The target is the head-to-tail connector protein: MPEGIIAEVDEGFATIDFVDRSLRGPGLAKLIEIGGGESIDTLTRSGPRRQYRVPEGNAREAGLLDDPADAAPAPEPVVLPEGEPNEDWKFDQLKAYAADHDVDTDGMRSKAEVLAAIQGAGDPS

The starting antibody Fv, with each chain numbered sequentially, is: VH: QITLKESGPTLVKPTQTLTLTCTVSGFSLTDNFINWIRQPPGKALEWLGVIFWSGNTRYNAAFMSRLTITKDNSKNQVVLTMNNMDPVDTATYYCARADMDGSFLSLAYWGQGTLVTVSS VL: DIQMTQSPSSLSASVGDRVTITCKASQDIQDFLAWYQQKPGKAPKLLIYDADDRHTGVPDRFSGSGYGTDFTFTISSLQPEDIATYFCQQSRYFPPTFGQGTKLEIK

Predicted starting complex, target first:
């Protein structure tokens, strides 16, 4: 996949995340030229960015997938601070730690919520 | 500065062909789409068509039989040709561009418009 | 073609008032909706894109919301310079189509 874009291919569809916002306009314009707006499913929630679900072939024709879309994109690594999670960590760092430790933080919107979930999951008795 | 400017005749007789030129500045036609839109006096805007950076075009089906959009990237010009004009085609004609740097199909940049009157 | 129905067709309000305009699409257009301001003799000016995103340089008093078929445009505190006609536009389906407009006047 091109730098600044995360794409996940599943069941003949690609879900596109334009991490670099400057790529969104050109990318969507190509997708609209290929299949029109009706070929684009906008995935909106209370999340950080809109995602766009399109037919895999459209995404490939638009140049939004790398050479054969056979490798799941690794998330860009969030550099975690040394030590245990605490209030000084950034929100993204806490969510990355939670994911690495199988703690579900879906829907949480504050560092305090995420940190509490992490600490509750790891409590030794 | 991003600018678009429509030029061409302001009076056309019925059955004649209208040719309008959109001259652009501050951006390249190899990187951007140009839309043509018109507004009859007192009425809603009507989208006519688009020419993509690739040179491919899409037209509103209501006008497709008599509408052609072409471009010359080196002259920074997009040309609208509309055959067989009728008095109902009297309108202000605009060329417009989306904001491609993180925006979508929303038309962020418009020309000032040119009123074309179709009358004997 | 997708029909875009605006309400109301005209509106009169005082400076400082909250103004709300609605737009309804005849089919699901997700968030492919824009709002424009047009003053007499001028080209439209883009205010809101993707239903709820303000275009660069647009004052905070302008906002939009909605998804699917029902959309709302709001001016939180009406200013004298906001006298204009306001249009919604869908861009999910070709051809893109516009609402008939809402003429806003100051009392």
């Amino acid at each position: 996949m091109p730098e600044g874009i995360i794409a996940e291919v599943d069941e003949g569809f690609a879900t596109i995340d334009f991490v670099d916002r400057s790529l969104r306009g050109p990318g969507l314009a190509k997708l609209i030229e290929i299949g029109g707006g009706e070929s684009i499913d906008t995935l909106t929630r209370s999340g950080p960015r809109r995602q766009y679900r399109v037919p895999e072939g459209n995404a490939r024709e638009a140049g939004l997938l790398d050479d054969p879309a056979d490798a799941a994109p690794a998330p860009e690594p969030v550099v975690l601070p040394e030590g245990e999670p605490n209030e000084d960590w950034k929100f993204d760092q806490l969510k990355a730690y939670a994911a690495d430790h199988d703690v579900d933080t879906d829907g949480m919107r504050s560092k305090a919520e995420v940190l509490a979930a992490i600490q509750g999951a790891g409590d030794p008795s | 500065q991003i600018t678009l400017k429509e030029s061409g005749p302001t009076l056309v007789k019925p059955t004649q062909t209208l040719t309008l030129t959109c001259t652009v500045s501050g951006f390249s036609l190899t990187d951007n789409f140009i839309n043509w839109i018109r507004q009859p006096p007192g009425k809603a805007l009507e989208w006519l068509g688009v020419i993509f950076w690739s040179g491919n075009t899409r037209y509103n089906a209501a006008f497709m039989s008599r509408l052609t959009i072409t471009k010359d990237n080196s002259k920074n010009q997009v040309v609208l040709t509309m055959n067989n004009m009728d008095p109902v085609d009297t309108a202000t004609y605009y060329c417009a561009r989306a904001d491609m740097d993180g925006s979508f199909l929303s038309l962020a940049y418009w020309g000032q418009g040119t009123l074309v009157t179709v009358s004997s | 073609d997708i029909q875009m129905t605006q309400s109301p067709s005209s509106l009169s309000a005082s400076v400082g008032d909250r103004v709300t305009i609605t737009c309804k699409a005849s089919q699901d257009i997700q968030d492919f909706l824009a709002w424009y301001q047009q003053k007499p003799g001028k080209a439209p000016k883009l205010l809101i894109y993707d239903a709820d995103d303000r275009h660069t340089g647009v004052p905070d008093r302008f906002s939009g919301s909605g998804y699917g078929t029902d959309f709302t445009f709001t001016i939180s505190s009406l200013q004298p310079e906001d006298i204009a006609t306001y249009f919604c536009q869908q861009s999910r389906y070709f051809p893109p189509t516009f609402g008939q407009g809402t003429k806003l006047e100051i009392k």

All structures and binding effects here are predicted by computation, and none was measured experimentally.

Round 1 makes three replacements in the starting design, our first reference: heavy F52R, light F32Q and light Y49A. The phenylalanines rest on target Glu33 and Ile40, respectively, while the tyrosine grazes target Arg21 and Arg24. The set is predicted to diminish binding sharply. No reliable bound arrangement emerges, so contacts cannot explain the loss.

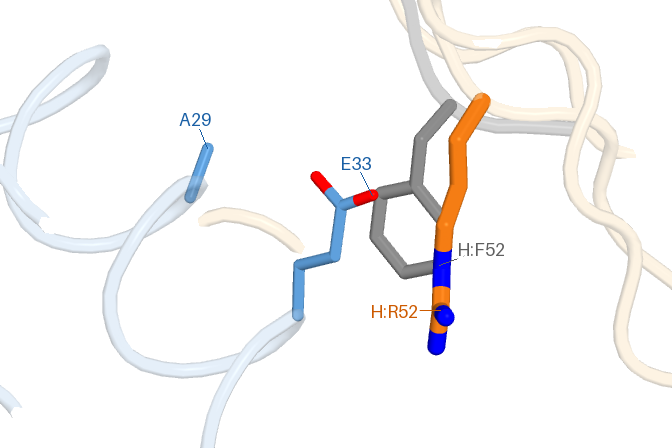
Heavy F52R near target Ala29 and Glu33, with the old side chain gray, the new one orange and target residues blue. Each close-up shows one of several predicted models, with close polar atoms joined by dashes; a bond that most other predictions lack is treated as absent in the text.

Round 2 tries heavy G102L, light F32V and light Y93R. The glycine backbone hydrogen-bonds to target Arg24, and the two rings meet target Ile40 and Glu38. Predicted binding diminishes. The leucine only brushes Arg24, the arginine retains Glu38, and the valine loses steady contact, probably because it is too short.

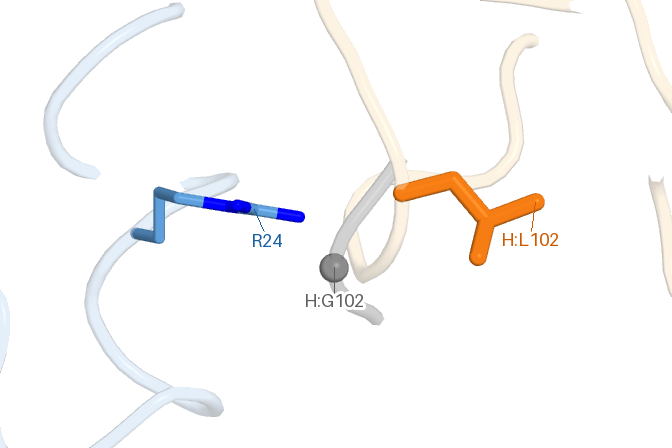
Heavy G102L near target Arg24, with the old binder overlaid on the new pose.

Round 3 combines heavy F52Y, heavy G102Q and light R92K, at positions touching target Glu33, Arg24 and the Gly37–Glu38 pair, respectively. Together they are expected to diminish binding. The tyrosine keeps Glu33 and the lysine gains a salt bridge to target Asp41, but the Arg24 bond disappears again. The heavy loop may need glycine's flexibility.

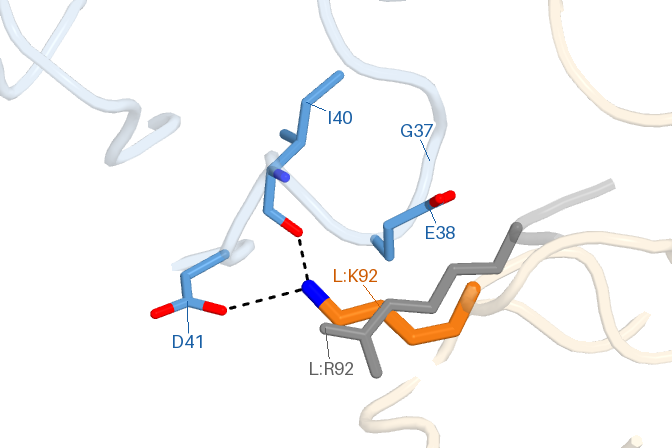
Light R92K beside target Gly37, Glu38, Ile40 and Asp41.

Round 4 brings heavy F33W, heavy I34L and light D31E. The phenylalanine lies against target Ala29, the isoleucine has no steady partner, and the aspartate touches target Thr42 and pairs with Arg50. Modelled binding diminishes. Those contacts survive and the glutamate adds a hydrogen bond to Thr42, but heavy Gly102 releases target Arg24. The cause is unclear.

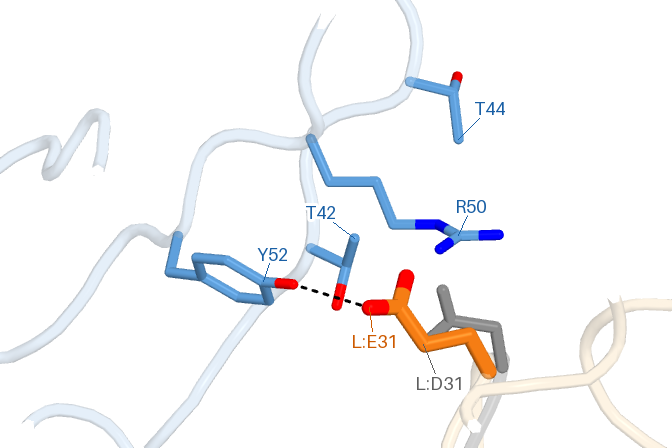
Light D31E with target Thr42, Thr44, Arg50 and Tyr52.

Round 5 pairs light Q30N with light F32W. The glutamine hydrogen-bonds to target Asp41 and the Thr42 backbone, while the phenylalanine touches Ile40. The pair is predicted to boost binding, and this design becomes the reference. The asparagine concentrates on Thr42, and the tryptophan spans target Ile32, Gly37 and Ile40 while hydrogen-bonding to Thr42. Its broad ring and NH donor plausibly suit this partly polar patch, though neither replacement is tested alone.

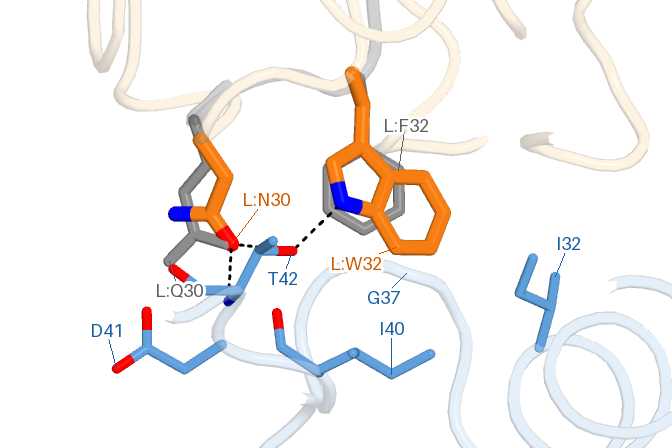
Light F32W and Q30N against target Ile32, Gly37, Ile40, Asp41 and Thr42.

Round 6 introduces light N30H, D31H and Y93R, where the old residues engage target Thr42, Arg50 and Glu38, respectively. Computed binding is greatly diminished. Light His30 moves to target Asp41, light His31 hydrogen-bonds to Thr42 and Arg50, and light Arg93 stays on Glu38. Losing the asparagine's bonds and the aspartate's salt bridge may outweigh the gains.

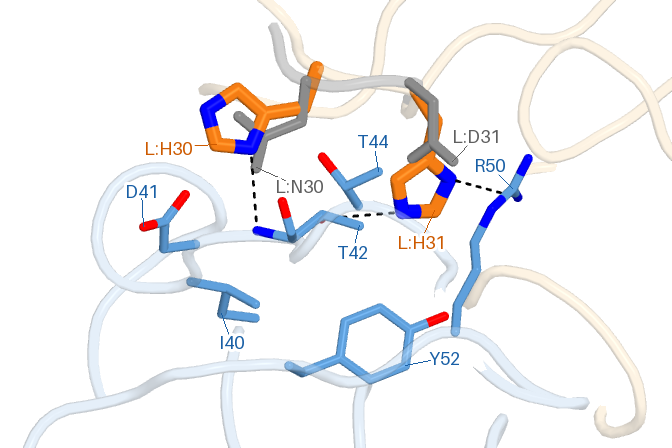
Light D31H and N30H near target Asp41, Thr42 and Arg50.

In round 7, light N30M and Y93R replace residues contacting target Thr42 and Glu38. The prediction is diminished binding. The arginine keeps Glu38, and the methionine lies along target Asp41 and Thr42 without hydrogen bonds. Light Tyr67 also loses target Thr42 and Thr44, suggesting a disturbed local network.

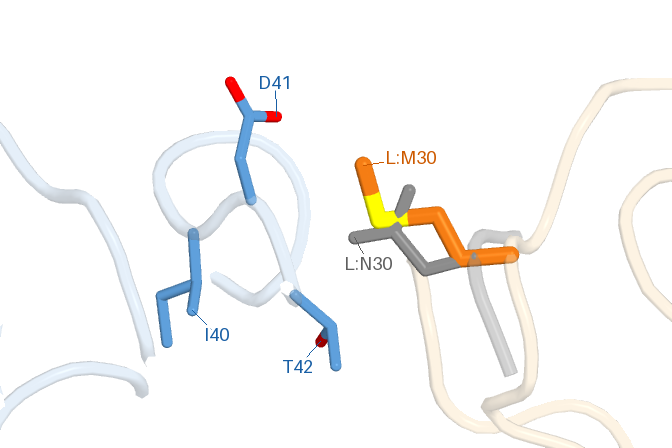
Light N30M beside target Ile40, Asp41 and Thr42.

Round 8 tests heavy D101Q with light N30H. The aspartate forms a salt bridge with target Arg21 and a backbone hydrogen bond to Arg24, while the asparagine holds Thr42. These replacements are predicted to diminish binding. The histidine still bonds to Thr42, but the glutamine scarcely reaches either arginine, perhaps for lack of a negative charge.

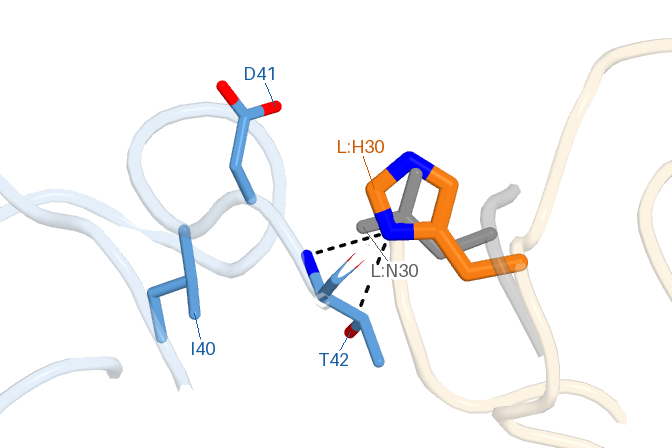
Light N30H with target Ile40, Asp41 and Thr42.

Round 9 joins heavy F33D to light R92K. The phenylalanine covers target Ala29, and the arginine bonds to the target backbone at Gly37, Glu38 and Ile40. Binding is expected to diminish. The lysine preserves most of those bonds, while the aspartate hardly meets Ala29, whose methyl group probably prefers a nonpolar partner.

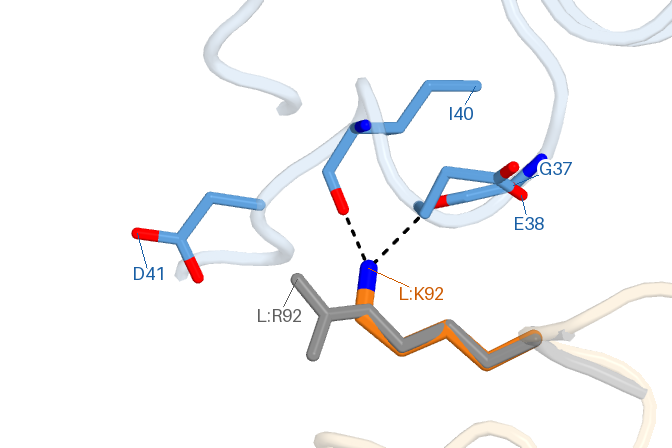
Light R92K near target Gly37, Glu38, Ile40 and Asp41, with the old binder overlaid on the new pose.

Round 10 applies heavy F52L, heavy A98G and light R92K. The phenylalanine leans on target Glu33, the alanine has no lasting contact, and the arginine holds the same backbone stretch. This combination boosts predicted binding and becomes the reference. The leucine keeps Glu33, and the lysine bonds to target Gly37, Glu38 and Ile40. Heavy Ser54 gains a backbone bond to Glu33 as heavy Asn56 loses its own bond there. Smaller residues may let the heavy loops settle differently, but credit cannot be divided.

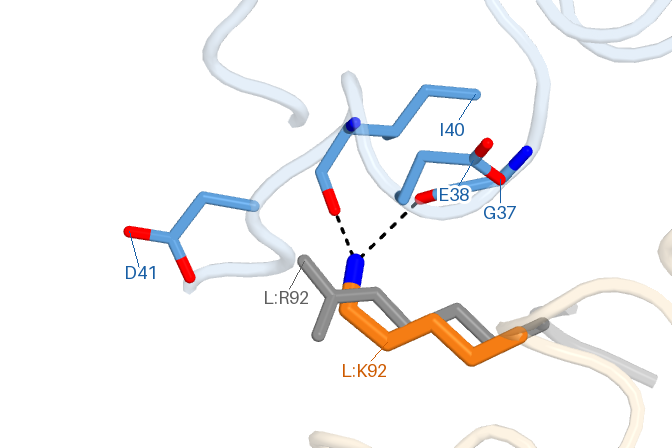
Light R92K alongside target Gly37, Glu38, Ile40 and Asp41.

Round 11 makes heavy D101N, light Y49A and light K92S. The outgoing residues hydrogen-bond to target Arg24, Arg21 and the backbone around Gly37, respectively. Predicted binding diminishes steeply. The complex cannot be modelled with confidence, as in round 1, which shares light Y49A. That hints at a role for this framework tyrosine.

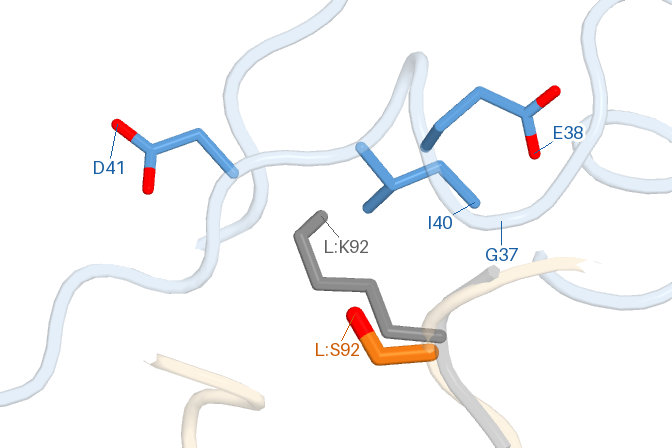
Light K92S near target Gly37, Glu38, Ile40 and Asp41.

Round 12 couples heavy S103L with light N30R. The serine lacks a steady partner, while the asparagine now bonds to target Asp41 and Thr42. The pair is predicted to diminish binding severely. Yet the leucine reaches target Leu28 and the arginine forms a salt bridge with Asp41. The lost Thr42 backbone bond may contribute, but the contacts do not explain so large a drop.

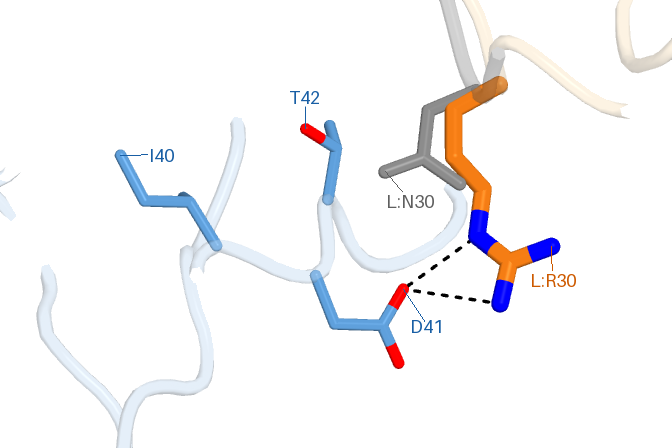
Light N30R beside target Ile40, Asp41 and Thr42.

Round 13 tries heavy M100E, heavy D101E and light N30Q, whose predecessors touch target Pro26, Arg24 and the Asp41–Thr42 pair. Binding diminishes in the prediction. Heavy Glu100 moves to target Ser22, heavy Glu101 bonds to target Arg21 and Arg24, and light Gln30 retains both partners. These plentiful contacts offer no clear reason.

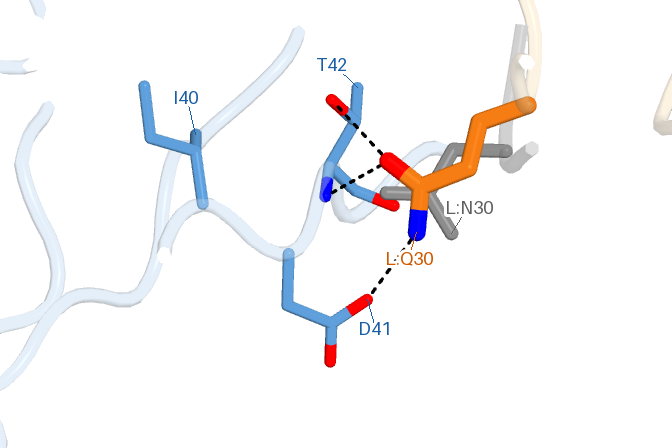
Light N30Q with target Ile40, Asp41 and Thr42.

Round 14 uses heavy M100T and light N30H, replacing the methionine on target Pro26 and the asparagine on Asp41 and Thr42. Diminished binding is the computed result. The threonine meets target Ser22 and Gly25, and the histidine bonds to Thr42. However, the binder shifts and heavy Ser54 loses both bonds to target Glu33, a possible cause.

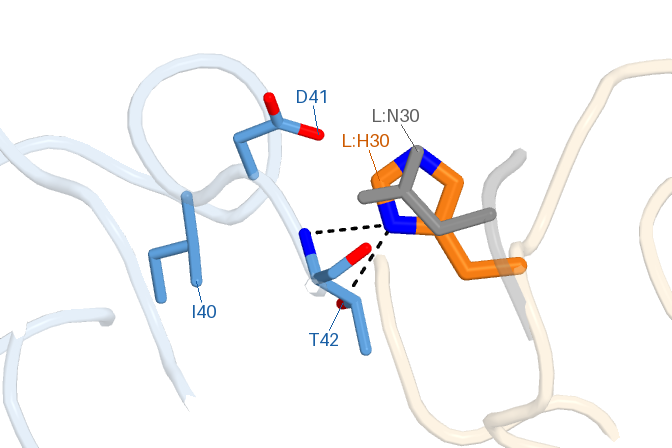
Light N30H near target Ile40, Asp41 and Thr42.

Round 15 combines heavy L52F, W53F and M100E. The leucine touches target Glu33, the tryptophan covers Pro26, Ala29 and Lys30, and the methionine meets Pro26. Predicted binding is essentially unchanged, so the reference stays. Heavy Phe52 keeps Glu33, heavy Phe53 keeps only Ala29, and heavy Glu100 makes a backbone bond with target Gly25. The tryptophan's wider reach appears dispensable.

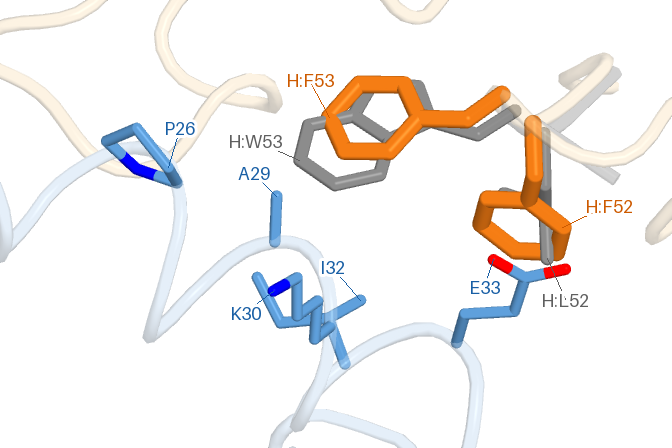
Heavy W53F and L52F against target Pro26, Ala29, Lys30, Ile32 and Glu33.

Round 16 introduces heavy R58K, heavy M100Y and light K92H. The arginine has no stable contact, the methionine rests on target Pro26, and the lysine bonds to target Gly37, Glu38 and Ile40. The set is expected to diminish binding. The tyrosine trades Pro26 for a backbone bond with target Gly25, and heavy Lys58 remains unengaged. Backbone bonds from light position 92 to Glu38 and from heavy Ser54 to target Glu33 vanish, which may explain the decline.

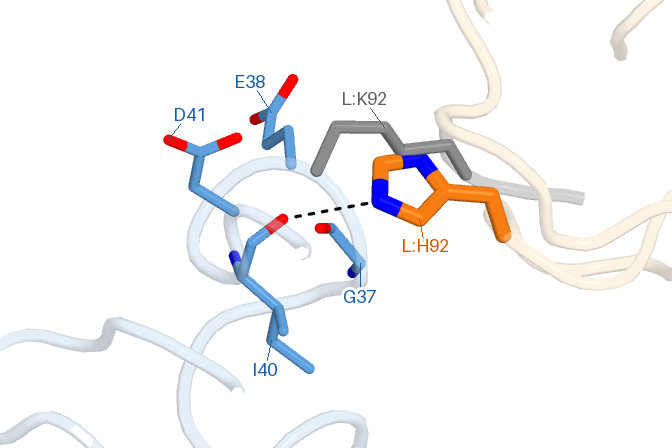
Light K92H beside target Gly37, Glu38, Ile40 and Asp41.

Round 17 makes heavy W53F, M100E and S103N. The tryptophan spans target Pro26, Ala29 and Lys30, the methionine touches Pro26, and the serine has no regular partner. These replacements are predicted to boost binding, and all enter the reference. The phenylalanine sits on Ala29, while the glutamate and asparagine merely skim target Gly25 and Ile32. Comparison with round 15 points to heavy Asn103, retention of heavy Leu52, or both, but the contacts do not reveal why.

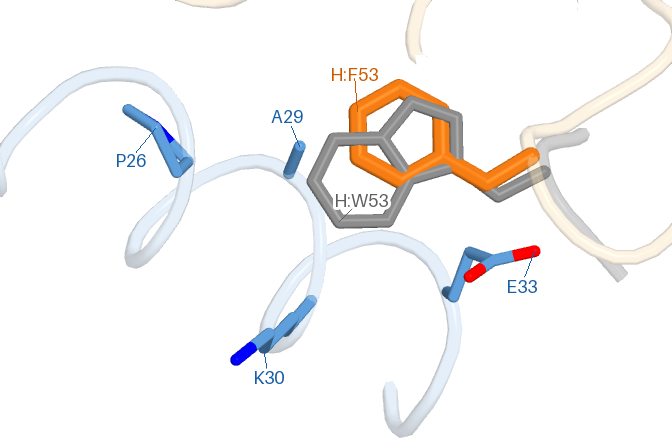
Heavy W53F with target Pro26, Ala29, Lys30 and Glu33.

The round 17 design is the best overall, with a confidently modelled interface and far better predicted binding than the start. It carries heavy F52L, W53F, A98G, M100E and S103N, plus light Q30N, F32W and R92K: VH: QITLKESGPTLVKPTQTLTLTCTVSGFSLTDNFINWIRQPPGKALEWLGVILFSGNTRYNAAFMSRLTITKDNSKNQVVLTMNNMDPVDTATYYCARGDEDGNFLSLAYWGQGTLVTVSS VL: DIQMTQSPSSLSASVGDRVTITCKASQDINDWLAWYQQKPGKAPKLLIYDADDRHTGVPDRFSGSGYGTDFTFTISSLQPEDIATYFCQQSKYFPPTFGQGTKLEIK

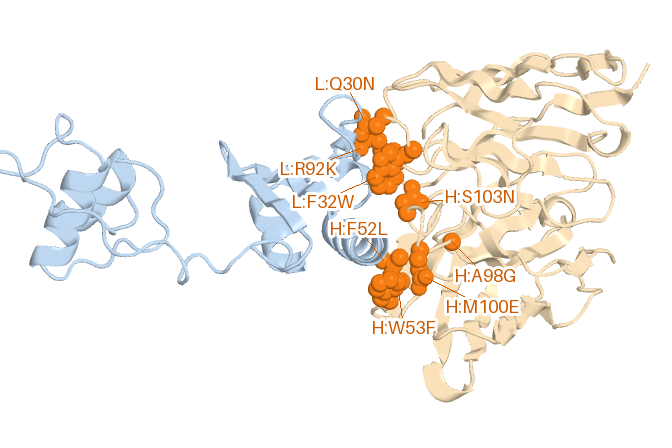
The whole final complex, with the target pale blue, the binder pale orange and side chains that differ from the start as orange spheres.

Against this target, the predictions favor nonpolar side chains along its helix from Gly25 to Glu33, supplied by heavy Phe33, Leu52, Phe53, Phe104 and Leu105, with heavy Ser54 hydrogen-bonding to Glu33. From target Gly37 to Thr42, they favor a broad aromatic ring and well-placed hydrogen-bond donors: light Trp32, the compact Asn30, Tyr67 and Lys92. Aspartates suit the target's arginines, with heavy Asp101 near Arg21 and Arg24, light Asp50 pairing with Arg24, and light Asp31, Asp52 and Asp53 surrounding Arg50.

Because replacements always come in groups, the cautions are inferences. The predictions disfavor enlarging light Asn30 or heavy Gly102, removing the rings at light positions 32, 49 and 93, and replacing heavy Phe33, heavy Asp101 or light Asp31. They also caution against trading a backbone hydrogen bond for a new salt bridge to target Asp41.